The target is a type II toxin-antitoxin system VapC family toxin from Chloroflexota.

Target sequence: MTNSSIVDWLIIDAGVGYAMSVMDAETTHLRAIIASKVSLGMRLGAPVLWRYELTSIFTKSLHFGLLSETSARQALELSGEIAITLYSPDDELVRQAYAWTLRLKRAAAYDSFYLALAQRLNCELWTTDHKLFQAAGVPWVRFVGGAIDDVPTQTAS

Starting nanobody, numbered sequentially along the chain: QVQLQESGGGLVQPGGSLRLSCAASGSFFSRMRFGWYRQDPGKGRELVALIRIDGSTDYAGSVKGRFTISRDNAKNTVYLEMSSLKPEDTAVYYCNAVILDYSHEILDFWGQGTQVTVSS

All structures and outcomes here are computed rather than measured, with each effect judged by comparing predicted interfaces.

## Variant 1: Glu105Arg

Glu105, in the binder's CDR3, forms a salt bridge with target Lys60. The binder bearing Glu105Arg is predicted to stick about as well as the starting design, which remains the incumbent, or best so far. The pose shifts, leaving arginine near the like-charged target Lys131. The salt bridge appears dispensable.

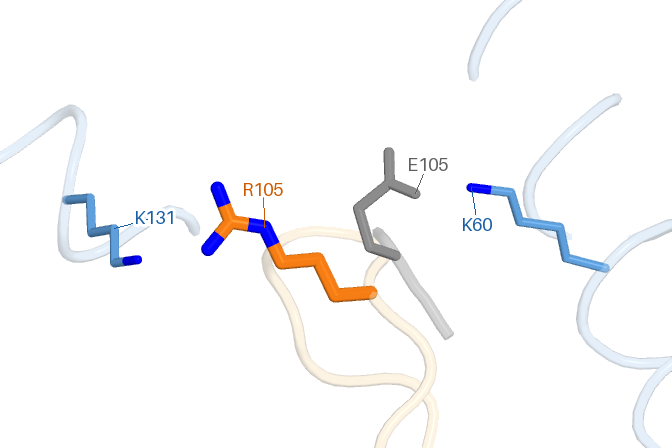
Glu105Arg near target Lys60 and Lys131, with the old side chain gray, the new one orange and target residues blue. Only one of the repeated predictions is pictured each time, with dashes for its possible hydrogen bonds; the text goes by what most predictions agree on, which may be fewer bonds.

## Variant 2: Arg52Asn

Arg52, in CDR2, lies along target Gly65, Leu66, Leu67 and Ser68. With Arg52Asn, the binder ends up with weaker predicted binding, and arginine stays. No reliable pose emerges, so contacts cannot explain the loss.

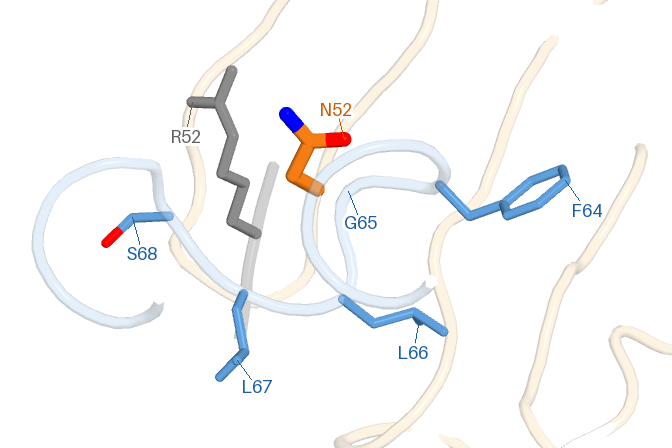
Arg52Asn beside target Phe64 through Ser68.

## Variant 3: Phe28Thr

Phe28, in CDR1, rests against target Asp149. Compared with the incumbent, Phe28Thr produces equivalent modelled binding and is not adopted. Threonine finds no lasting partner, suggesting that the ring contributes little in this pose.

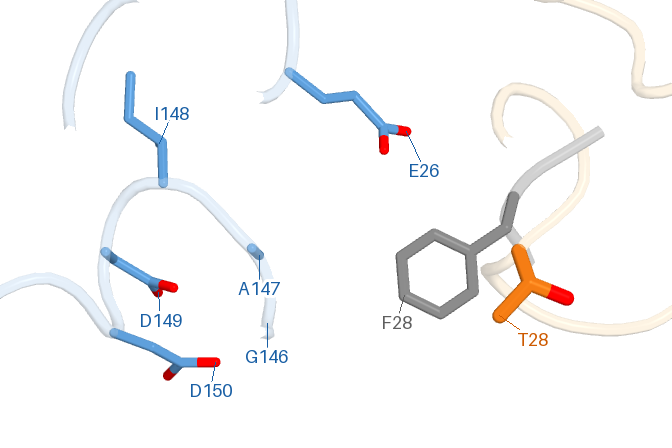
Phe28Thr with target Glu26 and Gly146 through Asp150.

## Variant 4: Ile53Phe/Tyr102Gly

Ile53, in CDR2, touches target Leu66, and their backbones share a hydrogen bond. Tyr102, in CDR3, contacts target Asp129 and hydrogen-bonds to Lys131. Following Ile53Phe/Tyr102Gly, the target is expected to be bound better, and this variant becomes the incumbent.

Phe53 meets target Leu67, and the Gly102 backbone hydrogen-bonds to target Thr128. Binder Arg52 gains a hydrogen bond to the target's Gly65 backbone, while binder Leu100 reaches target Tyr18. Removing the tyrosine ring may let CDR3 settle closer, although neither change is tested alone.

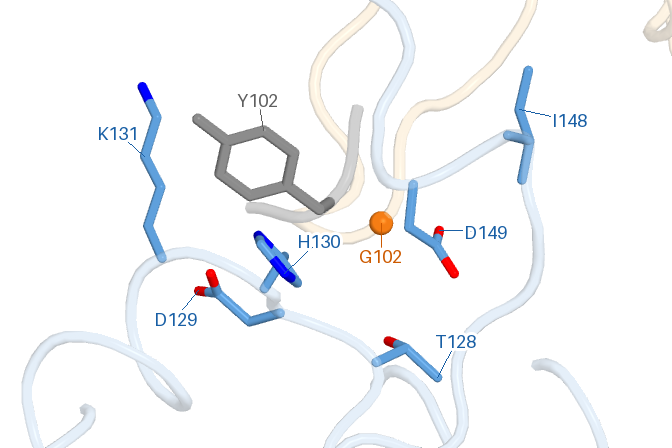
Tyr102Gly beside target Thr128 through Lys131.

## Variant 5: Phe28Gly/Gly102Phe

Binder Phe28 now leans on target Val151, while Gly102 bonds to target Thr128. Phe28Gly/Gly102Phe registers as a predicted regression and is discarded. Both new residues only graze the target, and the hydrogen bonds to target Thr128 and Asp129 disappear. Bulk at 102 may displace the loop, but losing the ring at 28 could also matter.

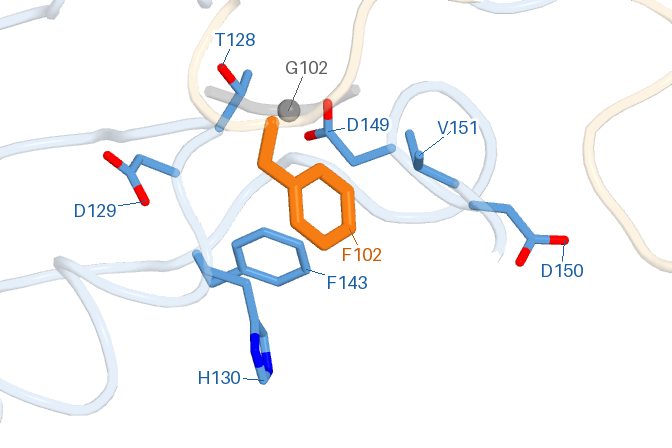
Gly102Phe with target Thr128, Asp129, His130 and Val151.

## Variant 6: His104Phe

His104, in CDR3, sits against target Gly15, Tyr18 and Ile57, and its backbone hydrogen-bonds to Lys60. The model gives essentially unaltered binding for His104Phe, so histidine stays. Phenylalanine keeps the backbone bond and touches target Ala14, Gly15 and Ile57, implying that this site does not require histidine's polar atoms.

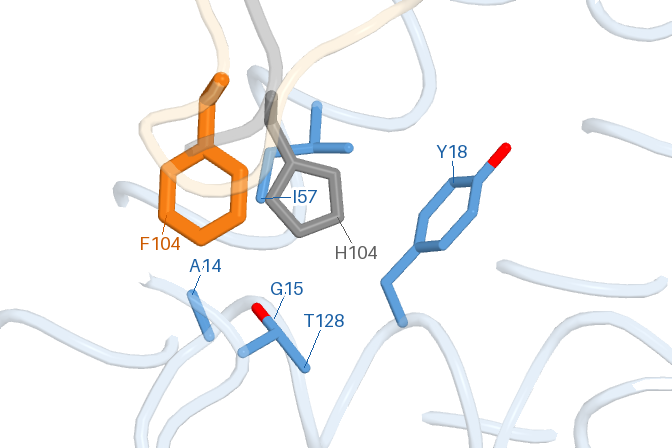
His104Phe among target Ala14, Gly15, Tyr18 and Ile57.

## Variant 7: Arg33Gln/Asp101Met

Arg33, in CDR1, lies against target Gly65 and Leu66; Asp101, in CDR3, brushes target Ile148. The binder bearing Arg33Gln/Asp101Met is predicted to stick far worse than the incumbent and is rejected. Its placement is too uncertain for contacts to supply a reason.

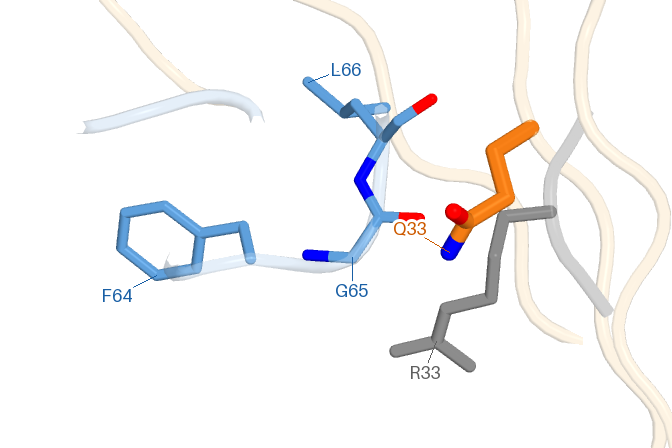
Arg33Gln beside target Phe64, Gly65 and Leu66.

## Variant 8: Arg33Met/Asp101Met

The same binder residues, next to target Gly65, Leu66 and Ile148, now both become methionine. Predicted binding ends up far worse, and the incumbent stands. Again there is no dependable pose. Arginine's length or charge may matter, but both variants share Asp101Met, which could equally be responsible.

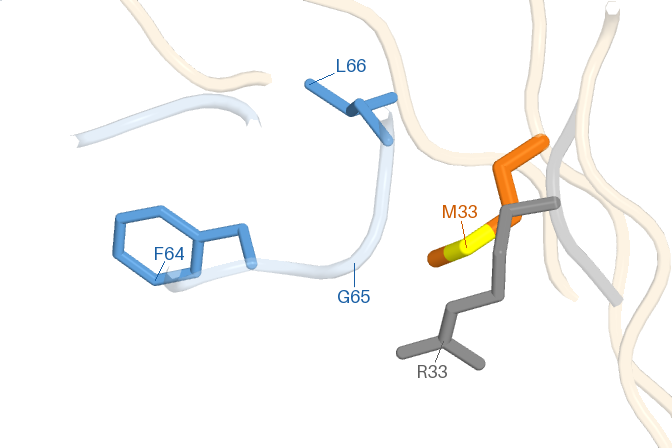
Arg33Met beside target Phe64, Gly65 and Leu66.

## Variant 9: Ser30Tyr/Leu100Val

Ser30, in CDR1, skims target Glu26, and Leu100, in CDR3, contacts target Tyr18 and Leu66. Against the incumbent, Ser30Tyr/Leu100Val produces far looser computed binding and is dropped.

Tyrosine adds hydrogen bonds to the target backbone at Gly145 and Gly146, while valine touches target Ile57 in place of leucine's partners. Binder Gly102 loses its bond to target Thr128. Disturbing CDR3 may outweigh the new bonds, though either change could be the cause.

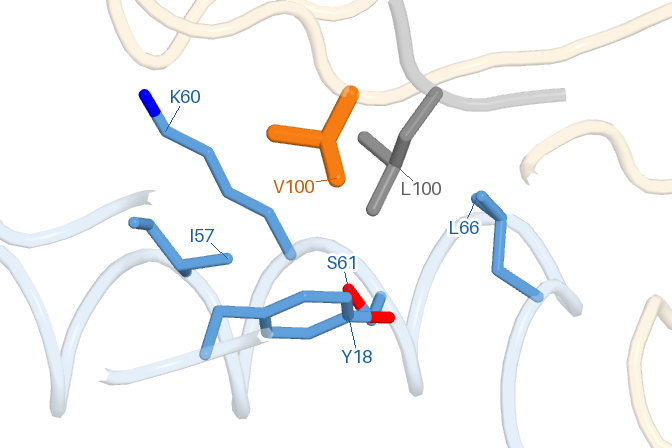
Leu100Val with target Tyr18, Ile57 and Leu66.

## Variant 10: Val98Trp

Val98, in CDR3, touches target Leu66. Following Val98Trp, the target is expected to be bound far worse, so valine stays. Tryptophan contacts target Phe64 instead, and binder Ser103 loses its hydrogen bond to target Asp129. The large ring probably disturbs the seating of the loop.

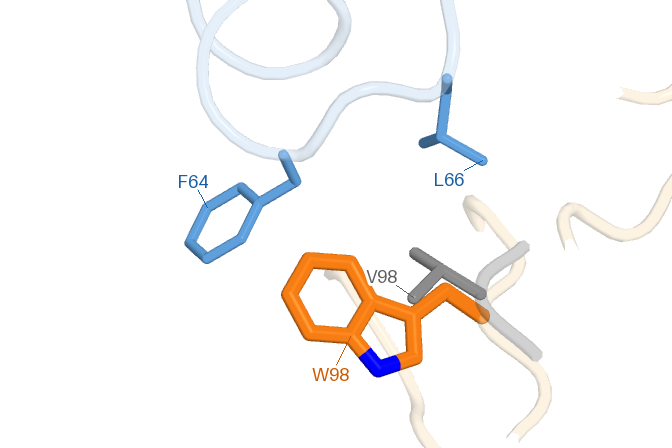
Val98Trp with target Phe64 and Leu66.

## Variant 11: Leu107Asn

Leu107, in CDR3, makes glancing contact with target Val151. Leu107Asn registers no appreciable difference in predicted binding and is set aside. Asparagine only brushes target Pro152, Thr153 and Gln154, consistent with a peripheral position that accepts either polarity.

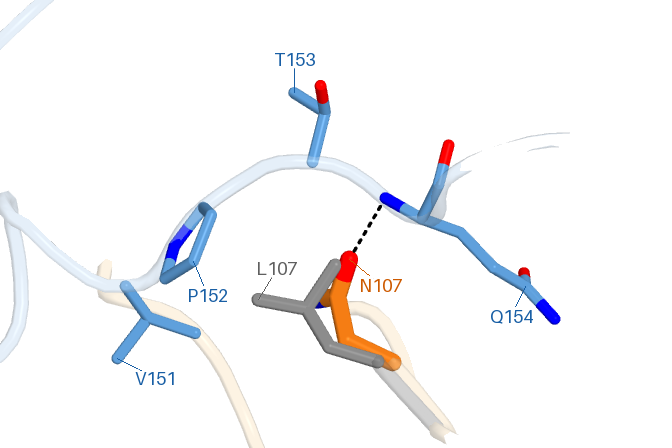
Leu107Asn near target Val151 through Gln154.

## Variant 12: Phe109Tyr

Phe109, in CDR3, rests on target Gln154. For Phe109Tyr, the model returns about the same binding, and the incumbent stays. Tyrosine makes no persistent contact, so the original one probably adds little.

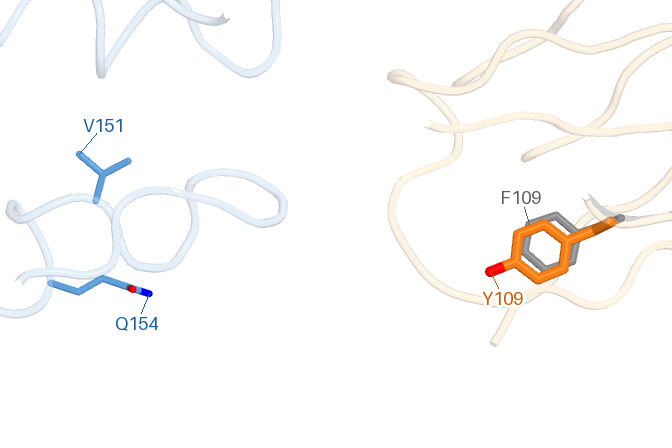
Phe109Tyr near target Val151 and Gln154.

## Variant 13: His104Leu

Binder His104 still faces target Gly15, Tyr18 and Ile57. The binder bearing His104Leu is predicted to stick better and becomes the incumbent. Leucine nestles against target Ala14, Gly15 and Ile57 and preserves the backbone bond to Lys60. Phenylalanine reaches the same partners without a gain, so this nonpolar patch seems to reward leucine's smaller, branched shape beyond hydrophobicity alone.

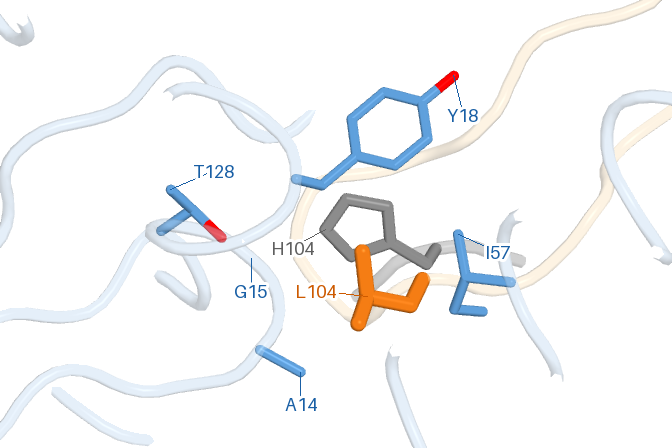
His104Leu among target Ala14, Gly15, Tyr18 and Ile57.

## Variant 14: Arg52Asn

Binder Arg52 now hydrogen-bonds to the target's Gly65 backbone and lies against Leu67 and Ser68. With Arg52Asn, modelled binding ends up far worse, and the change is rejected. Asparagine scarcely reaches Gly65, and binder Arg33 loses contact with target Leu66. In this pose, the shorter side chain apparently cannot span the gap.

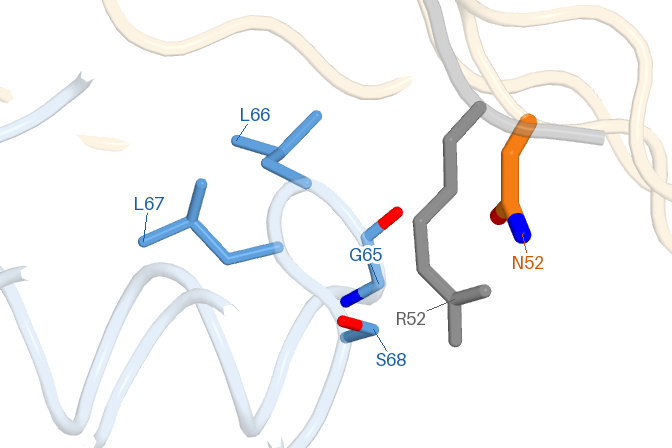
Arg52Asn beside target Gly65 through Ser68.

## Variant 15: Asp108Glu

Asp108, in CDR3, has no stable target partner. Compared with the incumbent, Asp108Glu produces equivalent predicted binding and is not kept. Glutamate also finds none, which likely explains why lengthening the acid matters little.

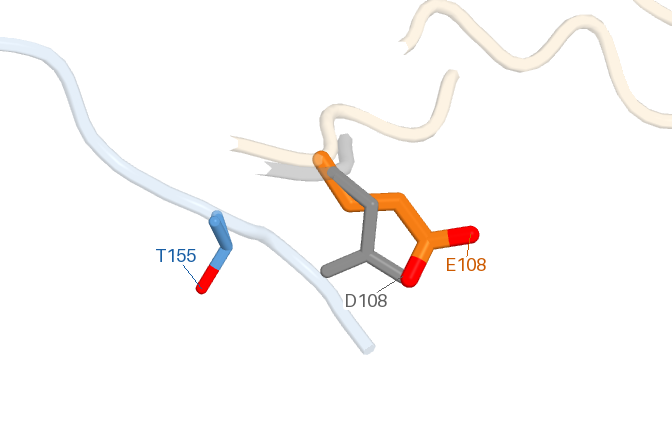
Asp108Glu with target Thr155.

## Variant 16: Arg52Asn/Asp108Glu

This pair replaces binder Arg52, which engages target Gly65, Leu67 and Ser68, and the unengaged Asp108. Following both changes, the target is expected to be bound far worse, and the incumbent stands. Asn52 just grazes target Gly65, and Glu108 remains free. The single changes point to Arg52Asn as the cause.

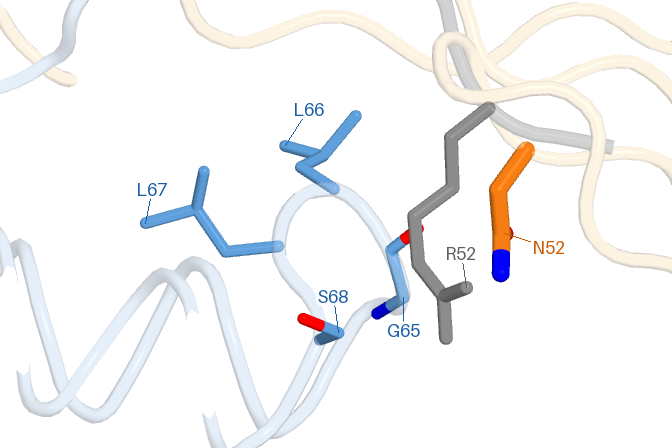
Arg52Asn with target Gly65, Leu66, Leu67 and Ser68.

## Variant 17: Met32Lys/Arg52Asn

Met32, in CDR1, makes no consistent target contact, while Arg52 holds the target loop at Gly65, Leu67 and Ser68. Met32Lys/Arg52Asn registers as a predicted improvement and becomes the incumbent.

The pose shifts: Asn52 settles against target Gly65, and binder Phe28 leaves target Ile148 for Thr27, Thr128 and Gly145. Lys32 only brushes target Leu66, which hardly explains the gain. Since Arg52Asn alone is unfavorable, lysine may encourage a pose that suits the shorter residue, although Met32Lys is never tested alone.

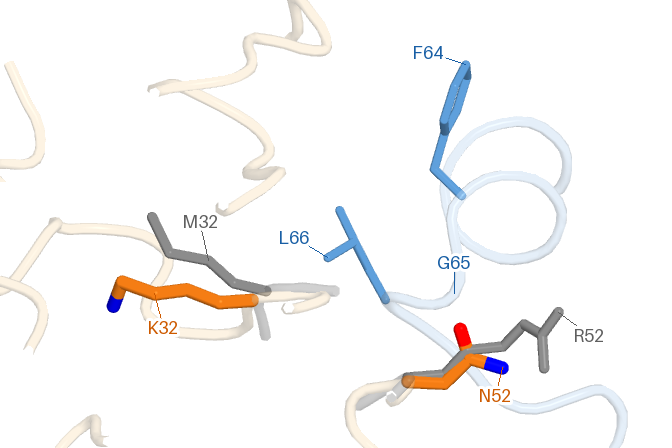
Met32Lys/Arg52Asn near target Phe64, Gly65 and Leu66, with the old binder laid onto the new pose.

## The resulting design

The best design carries Met32Lys/Arg52Asn/Ile53Phe/Tyr102Gly/His104Leu. It is predicted to bind far better than the start, with a confidently modelled interface.

Final sequence: QVQLQESGGGLVQPGGSLRLSCAASGSFFSRKRFGWYRQDPGKGRELVALINFDGSTDYAGSVKGRFTISRDNAKNTVYLEMSSLKPEDTAVYYCNAVILDGSLEILDFWGQGTQVTVSS

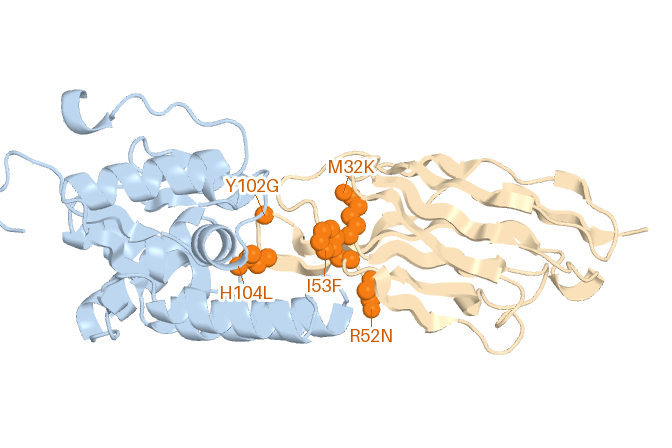
The final complex, with the target pale blue, the binder pale orange and side chains that differ from the start as orange spheres.

The predictions favor nonpolar side chains of fitting size against the target's helices: binder Leu104 on Ala14, Gly15 and Ile57; binder Phe29 and Leu100 on Tyr18; and binder Val98 and Ile106 on Phe64. Glycine at 102, introduced together with Phe53, offers its backbone to target Thr128, while Phe53 covers target Leu66 and bonds to the Gly65 backbone. CDR1 supplies polar partners, Ser30 for target Glu26 and Arg31 for target Asp24. At binder position 52, arginine is favored over asparagine unless Lys32 accompanies the change.

The predictions disfavor tryptophan at 98 and, as pairs, Phe28Gly/Gly102Phe, Ser30Tyr/Leu100Val and replacement of Arg33 alongside Asp101Met. They are largely indifferent to the changes tried at 105, 107, 108 and 109.